# Design review: a minibinder for a Geodermatophilus anti-anti-sigma factor

The target was an anti-anti-sigma factor from Geodermatophilus.

Target sequence: MTAHPEDVRPLPGSMTVRDEGDGPVLCLRGEVDTEVATRFKQRQGRTPLLVDAIDAAGVSFLSSTALSILARCVEAAFAVGRRPVLRASSPIVERMLQLSGLQDDFDRPPGTSGRSEPPN

Starting binder: QSPEMYVGVKKKYKGGKISYKFIFIRKIGDKVYVSQSDLETDKDTEEEYPESKLPEIKEYAKKFQ

The predicted pose of the binder on its target:
């Protein structure tokens, strides 16, 4: 297999759960397509995915399967009286959450977007 | 990466569970992939169509808005 230097292909995405001491964090990176998200669902099984936070800053594509997993995170957190924290995000993730009506189901840290700066 | 199109389905609650369907339309080269994820049935599908079908697929997806 030869890579084509002129073809800028995103790295295969990833969807993983990382234990960060204070609780599990769902980490999404790159192209989280149907294959990546389906493999994650298979690894996760039927256990509710209760995470403390979600880190999606490096996401360039979010499949419908990946979005459904995020919705399951909301369900699991709500069942125990919590809201998952979207600790980091990307423009495509925010657009997909807005379009699906999920944007208000996540807490966001107050300083993640920063304050507006005047145009240069 | 090809342009991405998303046509979401409104979220609704049923018996304390989130019940909704996601439809994602993705064009790659001369092909269109339609991914659907139904949270009520836990069913995920992905189907491939020729690019010429894109307008019809968009009209289909609008019915779920």
């Amino acid at each position: 297999m030869t890579a084509h230097p002129e073809d800028v292909r995103p790295l295969p995405g990833s969807m993983t759960v990382r234990d960060e001491g204070d609780g599990p964090v769902l980490c999404l990176r790159g192209e989280v397509d149907t294959e990546v998200a389906t493999r994650f669902k298979q690894r996760q099984g039927r256990t509710p995915l209760l995470v403390d936070a979600i880190d999606a800053a490096g996401v360039s594509f979010l499949s419908s399967t990946a979005l459904s997993i995020l919705a399951r995170c909301v369900e699991a957190a709500f069942a125990v009286g919590r809201r998952p924290v979207l600790r980091a995000s990307s423009p495509i993730v925010e657009r997909m959450l807005q379009l699906s009506g999920l944007q208000d189901d996540f807490d966001r840290p107050p300083g993640t977007s920063g304050r507006s700066e005047p145009p240069n | 990466q090809s342009p991405e199109m998303y046509v979401g389905v409104k979220k609704k609650y049923k018996g304390g569970k989130i019940s909704y369907k996601f439809i994602f339309i993705r064009k790659i080269g001369d092909k269109v992939y339609v991914s659907q994820s139904d949270l009520e049935t836990d069913k995920d599908t992905e189907e491939e169509y020729p690019e010429s079908k894109l307008p019809e697929i968009k009209e289909y997806a609008k019915k779920f808005q």

All structures and binding outcomes here came from computed models of the complex, and none was measured.

## The binder's sheet and the adjoining loop

Round 1 mutated the binder from Y to W at position 6, R to Y at position 26 and S to T at position 35. Predicted affinity was essentially unchanged, and the starting design remained the current lead. W6 lost the tyrosine's packing against target L67 and L99, and Y26 left target F61. The binder shifted, with its T35 taking over from S37 in hydrogen bonding to target S64 and its I18 reaching target F78, so gains may have offset losses.

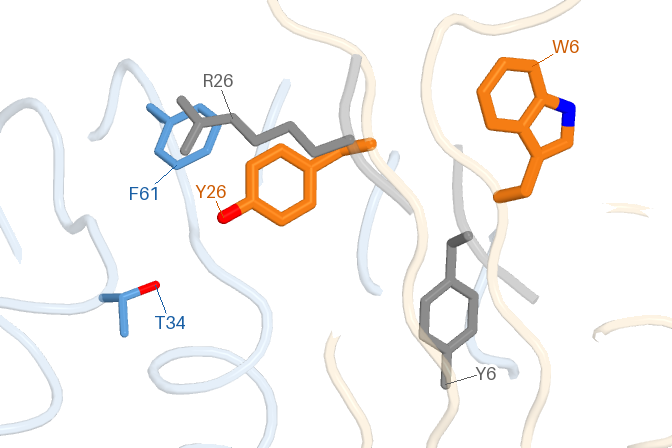
R to Y at position 26 and Y to W at position 6, with old side chains gray, new ones orange, and target T34 and F61 blue. These views use one predicted model apiece and draw its polar contacts as dashes; some don't hold up in repeat predictions, and the text doesn't count them.

Round 2 tried F to V at position 22 and D to A at position 42. The variant underperformed in silico and could not be placed reliably on the target. Binder F22 had lain against target S64, L67, S68, A71 and S100, while D42 had formed salt bridges with target K41 and R72. Losing either the bulk or the charge could have been responsible.

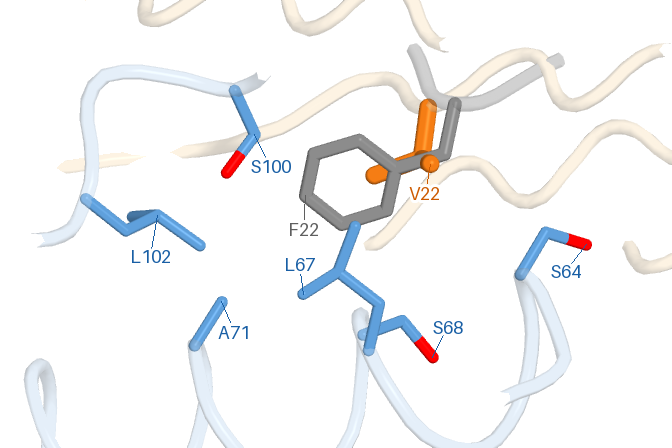
F to V at position 22, with target S64, L67, S68, A71 and S100.

Round 3 combined R to M at position 26, L to A at position 39 and E to R at position 46. Predicted affinity decreased sharply, leaving no trustworthy binding mode. The original residues had contacted target F61, the S68 and R72 patch, and T34, respectively. Alanine may have been too short to cover that patch, and arginine cannot accept hydrogen bonds as glutamate does.

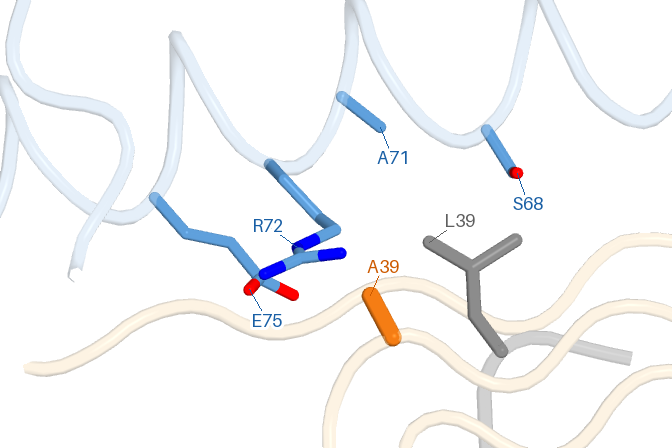
L to A at position 39, with target S68, A71, R72 and E75.

Round 4 introduced E to I at position 4 and F to L at position 24. The modelled interface improved, and this became the current lead. Binder L24 kept the contact with target F61 and traded target M96 for S63, while binder F22 gained target L102. Position 4 had no consistent contact before or after, though isoleucine generally suits a strand. Either mutation could have contributed.

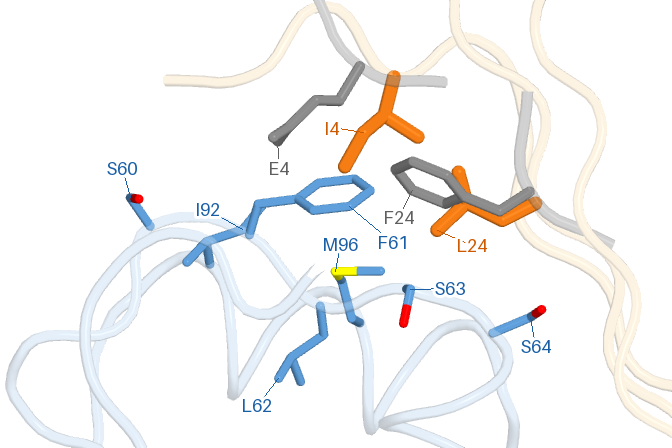
F to L at position 24 and E to I at position 4, with target F61, S63 and M96.

## Polar and nonpolar patches on the target's helices

Round 5 changed I to T at position 18, D to F at position 44 and E to N at position 46. Together they were predicted to weaken binding greatly, and the binder's placement became uncertain. Binder D44 had paired with target K41 and E46 had hydrogen bonded to target T34, whereas I18 had only grazed target E75. Removing the acids was thus a plausible cause.

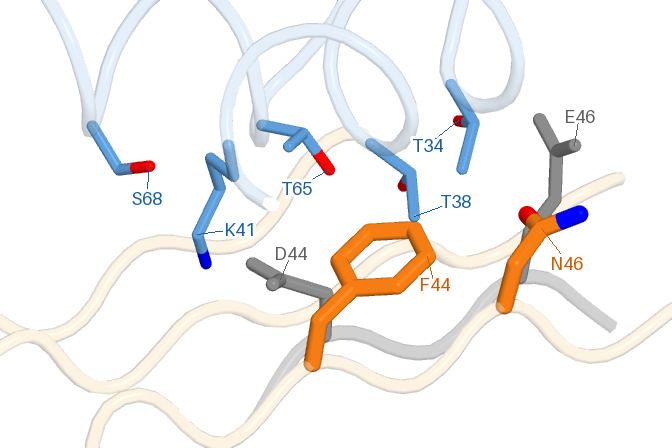
D to F at position 44 and E to N at position 46, with target T34, K41 and T65.

Round 6 tested V to Q at position 7 and F to Q at position 22. The modelled interface deteriorated severely. Both glutamines hydrogen bonded to target S100, but position 22 no longer covered target S68, A71 or L102. Burying an amide costs it its interactions with water, and the new bonds apparently did not repay that or the lost packing.

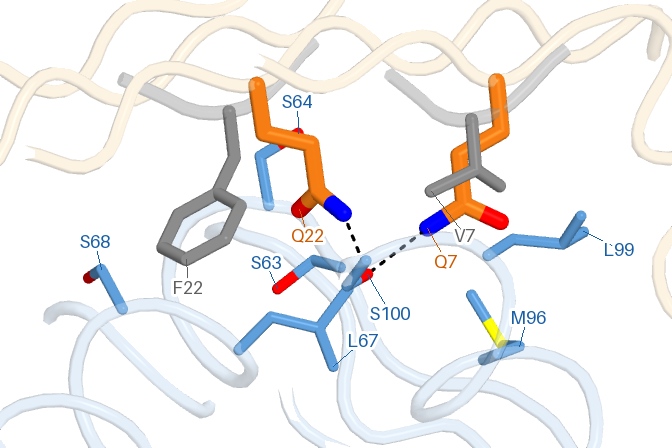
F to Q at position 22 and V to Q at position 7, with target S64, L67, L99 and S100.

Round 7 paired Y to L at position 20 with L to E at position 39. This was expected to reduce affinity greatly, and no dependable complex emerged. Binder Y20 had no persistent contact in the current lead, but L39 rested on target S68, A71 and R72. That site may need nonpolar cover more than a charge partner for the arginine.

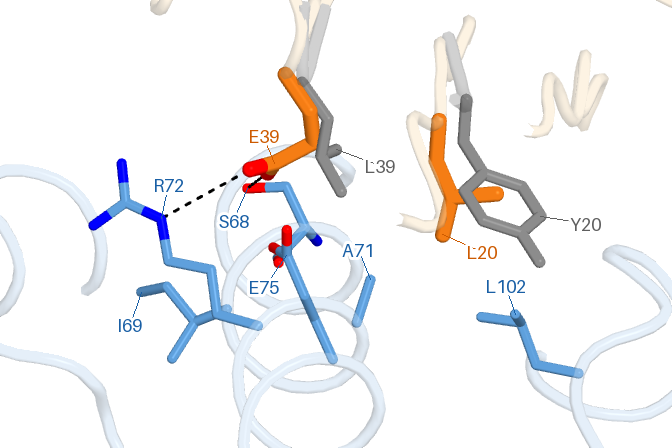
L to E at position 39 and Y to L at position 20, with target S68, A71, R72 and L102.

Round 8 brought S to H at position 2 and L to F at position 39. Predicted affinity decreased. Binder H2 hydrogen bonded to target E31, and F39 kept the backbone bond to target R72 while its packing moved from target S68 to E75. Binder S37 exchanged its bonds to target S64 and T65 for one to S68, suggesting that the larger ring had nudged the neighboring strand.

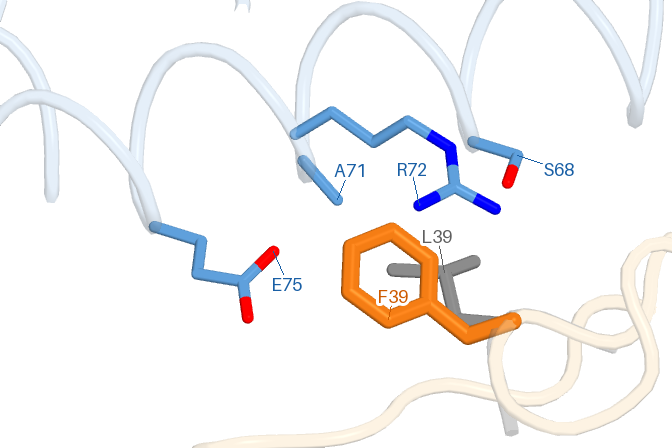
L to F at position 39, with target S68, A71, R72 and E75.

Round 9 substituted D to N at position 44 and E to L at position 46. The design underperformed by a wide margin in silico, with no well-defined placement. Asparagine resembles aspartate in shape but cannot form its salt bridge with target K41, and a leucine side chain cannot hydrogen bond to target T34. As in round 5, at least one of these acids seemed important.

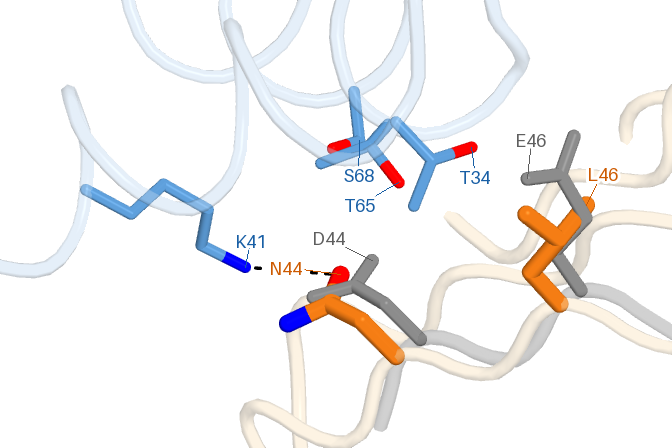
D to N at position 44 and E to L at position 46, with target T34, K41 and T65.

## The strands facing target F61, S64 and S100

Round 10 made the mutations I to S at position 4 and V to I at position 9. They were predicted to weaken binding. Neither position had held a regular contact, and the new S4 only brushed target F61, so the contacts did not explain the result.

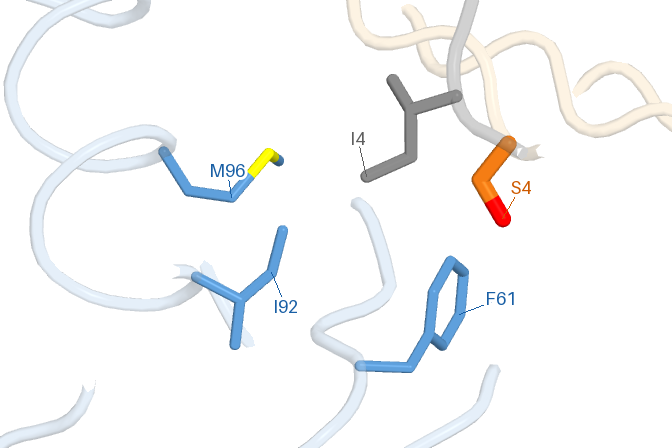
I to S at position 4, with target F61, I92 and M96.

Round 11 tried Y to T at position 33 and S to G at position 35. Predicted affinity increased, and both mutations entered the current lead. Position 33 stayed out of regular contact, G35 gave up the serine's hydrogen bond to target S64, and binder V7 gained packing against target S100. Removing a side chain may have let the sheet settle differently, though the mutations were not tested apart.

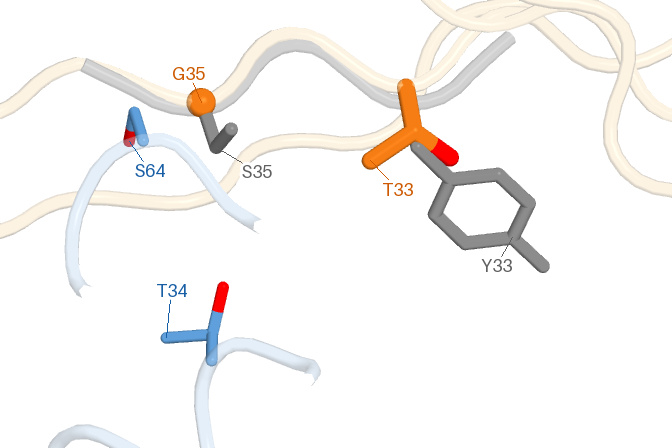
S to G at position 35 and Y to T at position 33, with target T34 and S64.

Round 12 combined V to F at position 7, F to L at position 22 and S to A at position 37. The set was expected to enhance affinity and became the current lead. Binder F7 added target M96 to the valine's contacts with L99 and S100, while L22 covered a smaller patch at target S64, L67 and S100. A37 lost the hydrogen bonds to target S64 and T65. Elsewhere, binder M5 replaced I4 against target F61, K11 formed a salt bridge with target D105, and Y13 reached target F78. Moving the aromatic bulk to the first strand may have seated that strand better.

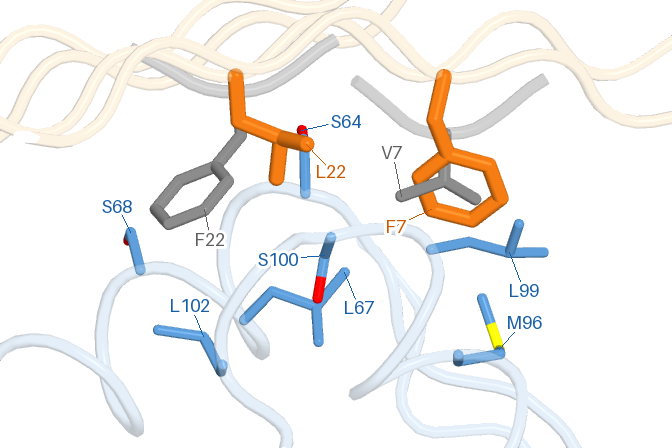
F to L at position 22 and V to F at position 7, with target S64, L67, M96, L99 and S100.

Round 13 changed A to S at position 37 and Y to E at position 60. The modelled interface deteriorated, even though binder S37 recovered its hydrogen bonds to target S64 and T65. Position 60, in the binder's helix, had no lasting target contact either way. The contacts left the decline unexplained, although an effect on the binder's own fold was possible.

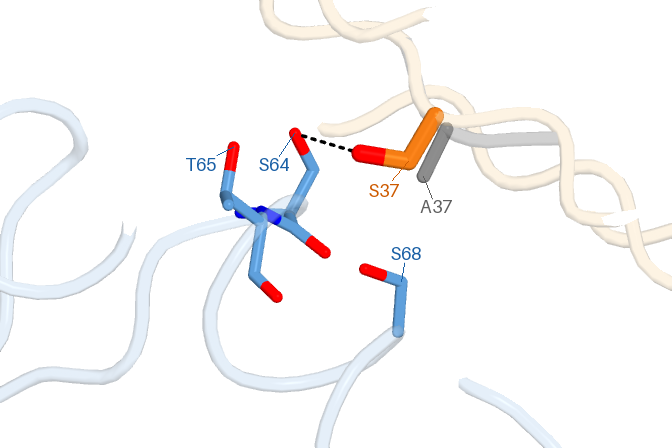
A to S at position 37, with target S64, T65 and S68.

## The first two strands, from target F78 to M96

Round 14 introduced K to Q at position 11, I to L at position 18 and L to N at position 39. Predicted affinity decreased steeply, and each new residue made only glancing contact. Binder K11 had bonded to target D105 and the G101 backbone, I18 had nestled against target V74, E75 and F78, and L39 had covered target S68, A71 and R72. The losses probably added up.

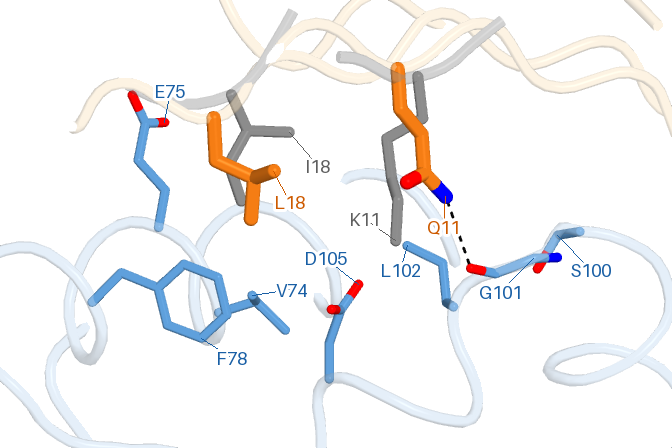
I to L at position 18 and K to Q at position 11, with target V74, E75, F78, G101 and D105.

Round 15 tested L to F at both positions 22 and 24. The variant heavily underperformed the current lead in silico. F22 reached target S68 and A71 and F24 reached target M96, but binder D42 lost its salt bridge with target R46. Both rings had been present in the starting design, so they may have fitted poorly alongside later changes such as F7.

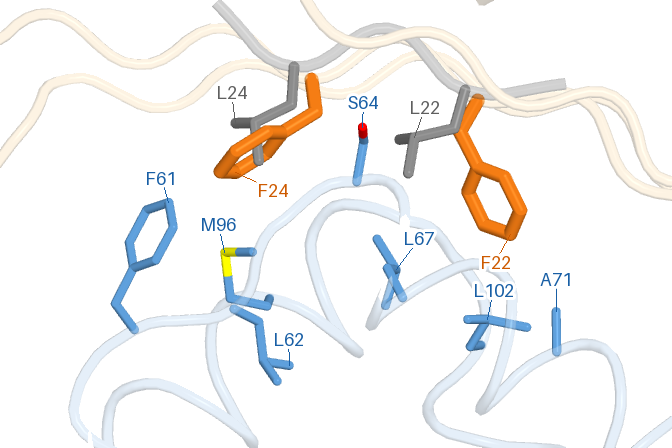
L to F at positions 22 and 24, with target F61, S64, L67, A71 and M96.

Round 16 brought M to I at position 5, F to L at position 7 and E to V at position 46. These were predicted to weaken binding substantially. Binder I5 lost the methionine's hold on target F61 and M96, and V46 touched target T34 without hydrogen bonding. L7 kept the ring's partners and added target L67, but binder K11 and Y13 lost hydrogen bonds to target G101 and D105, suggesting a less well seated first strand.

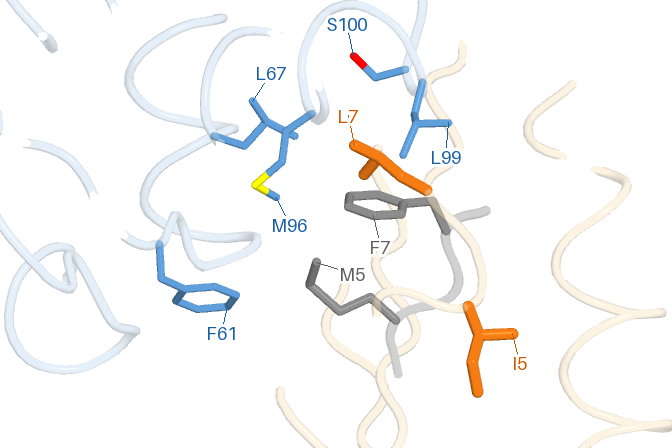
F to L at position 7 and M to I at position 5, with target F61, L67, M96, L99 and S100.

Round 17 paired F to L at position 7 with L to F at position 22. The swap was expected to reduce affinity. Both positions touched a broader stretch of the target, yet binder M5 left target F61 and Y13 lost target F78 and D105. The ring's location appeared to matter through its effect on the rest of the sheet.

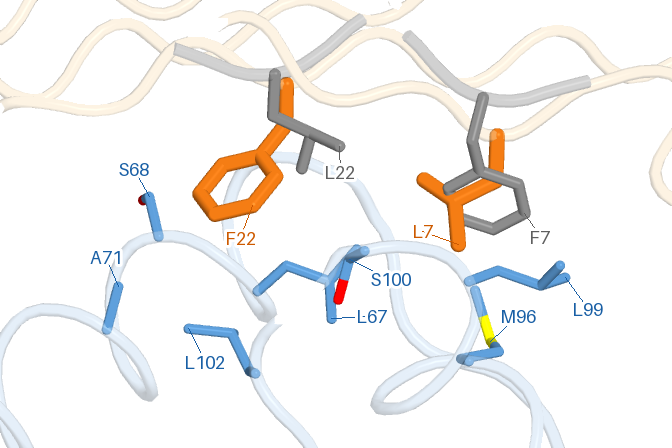
L to F at position 22 and F to L at position 7, with target L67, A71, M96, L99 and S100.

## The interface as a whole

The best design came from round 12 and far outperformed the start in silico. It carried E to I at position 4, V to F at position 7, F to L at positions 22 and 24, Y to T at position 33, S to G at position 35 and S to A at position 37.

Final binder: QSPIMYFGVKKKYKGGKISYKLILIRKIGDKVTVGQADLETDKDTEEEYPESKLPEIKEYAKKFQ

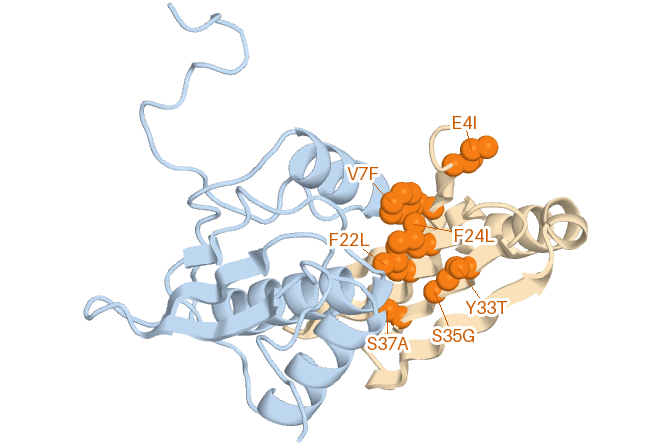
The final complex, with the target pale blue, the binder pale orange and side chains that differ from the start as orange spheres.

Because mutations always came in groups, preferences at single positions remained inferences. The predictions favored a hydrophobic center, with binder M5, F7, L22 and L24 covering target F61, L67, M96, L99 and S100. An aromatic ring at position 7 with leucines at 22 and 24 fared best. Small residues sufficed at binder positions 35 and 37, where hydrogen bonds to target S64 appeared dispensable.

Around that center, the models favored binder Y13 and I18 against target F78, Y20 against target A71 and L102, and a leucine at position 39 over target S68, A71 and R72. Complementary polar groups held the edges: binder K11 with target G101 and D105, R26 with target E31, D42 with target K41, R46 and R72, D44 with target K41, and E46 with target T34.

The predictions disfavored designs that removed those acids, put glutamines in the center, replaced binder L39 with a smaller, polar or aromatic residue, or placed phenylalanine at positions 7, 22 and 24 together.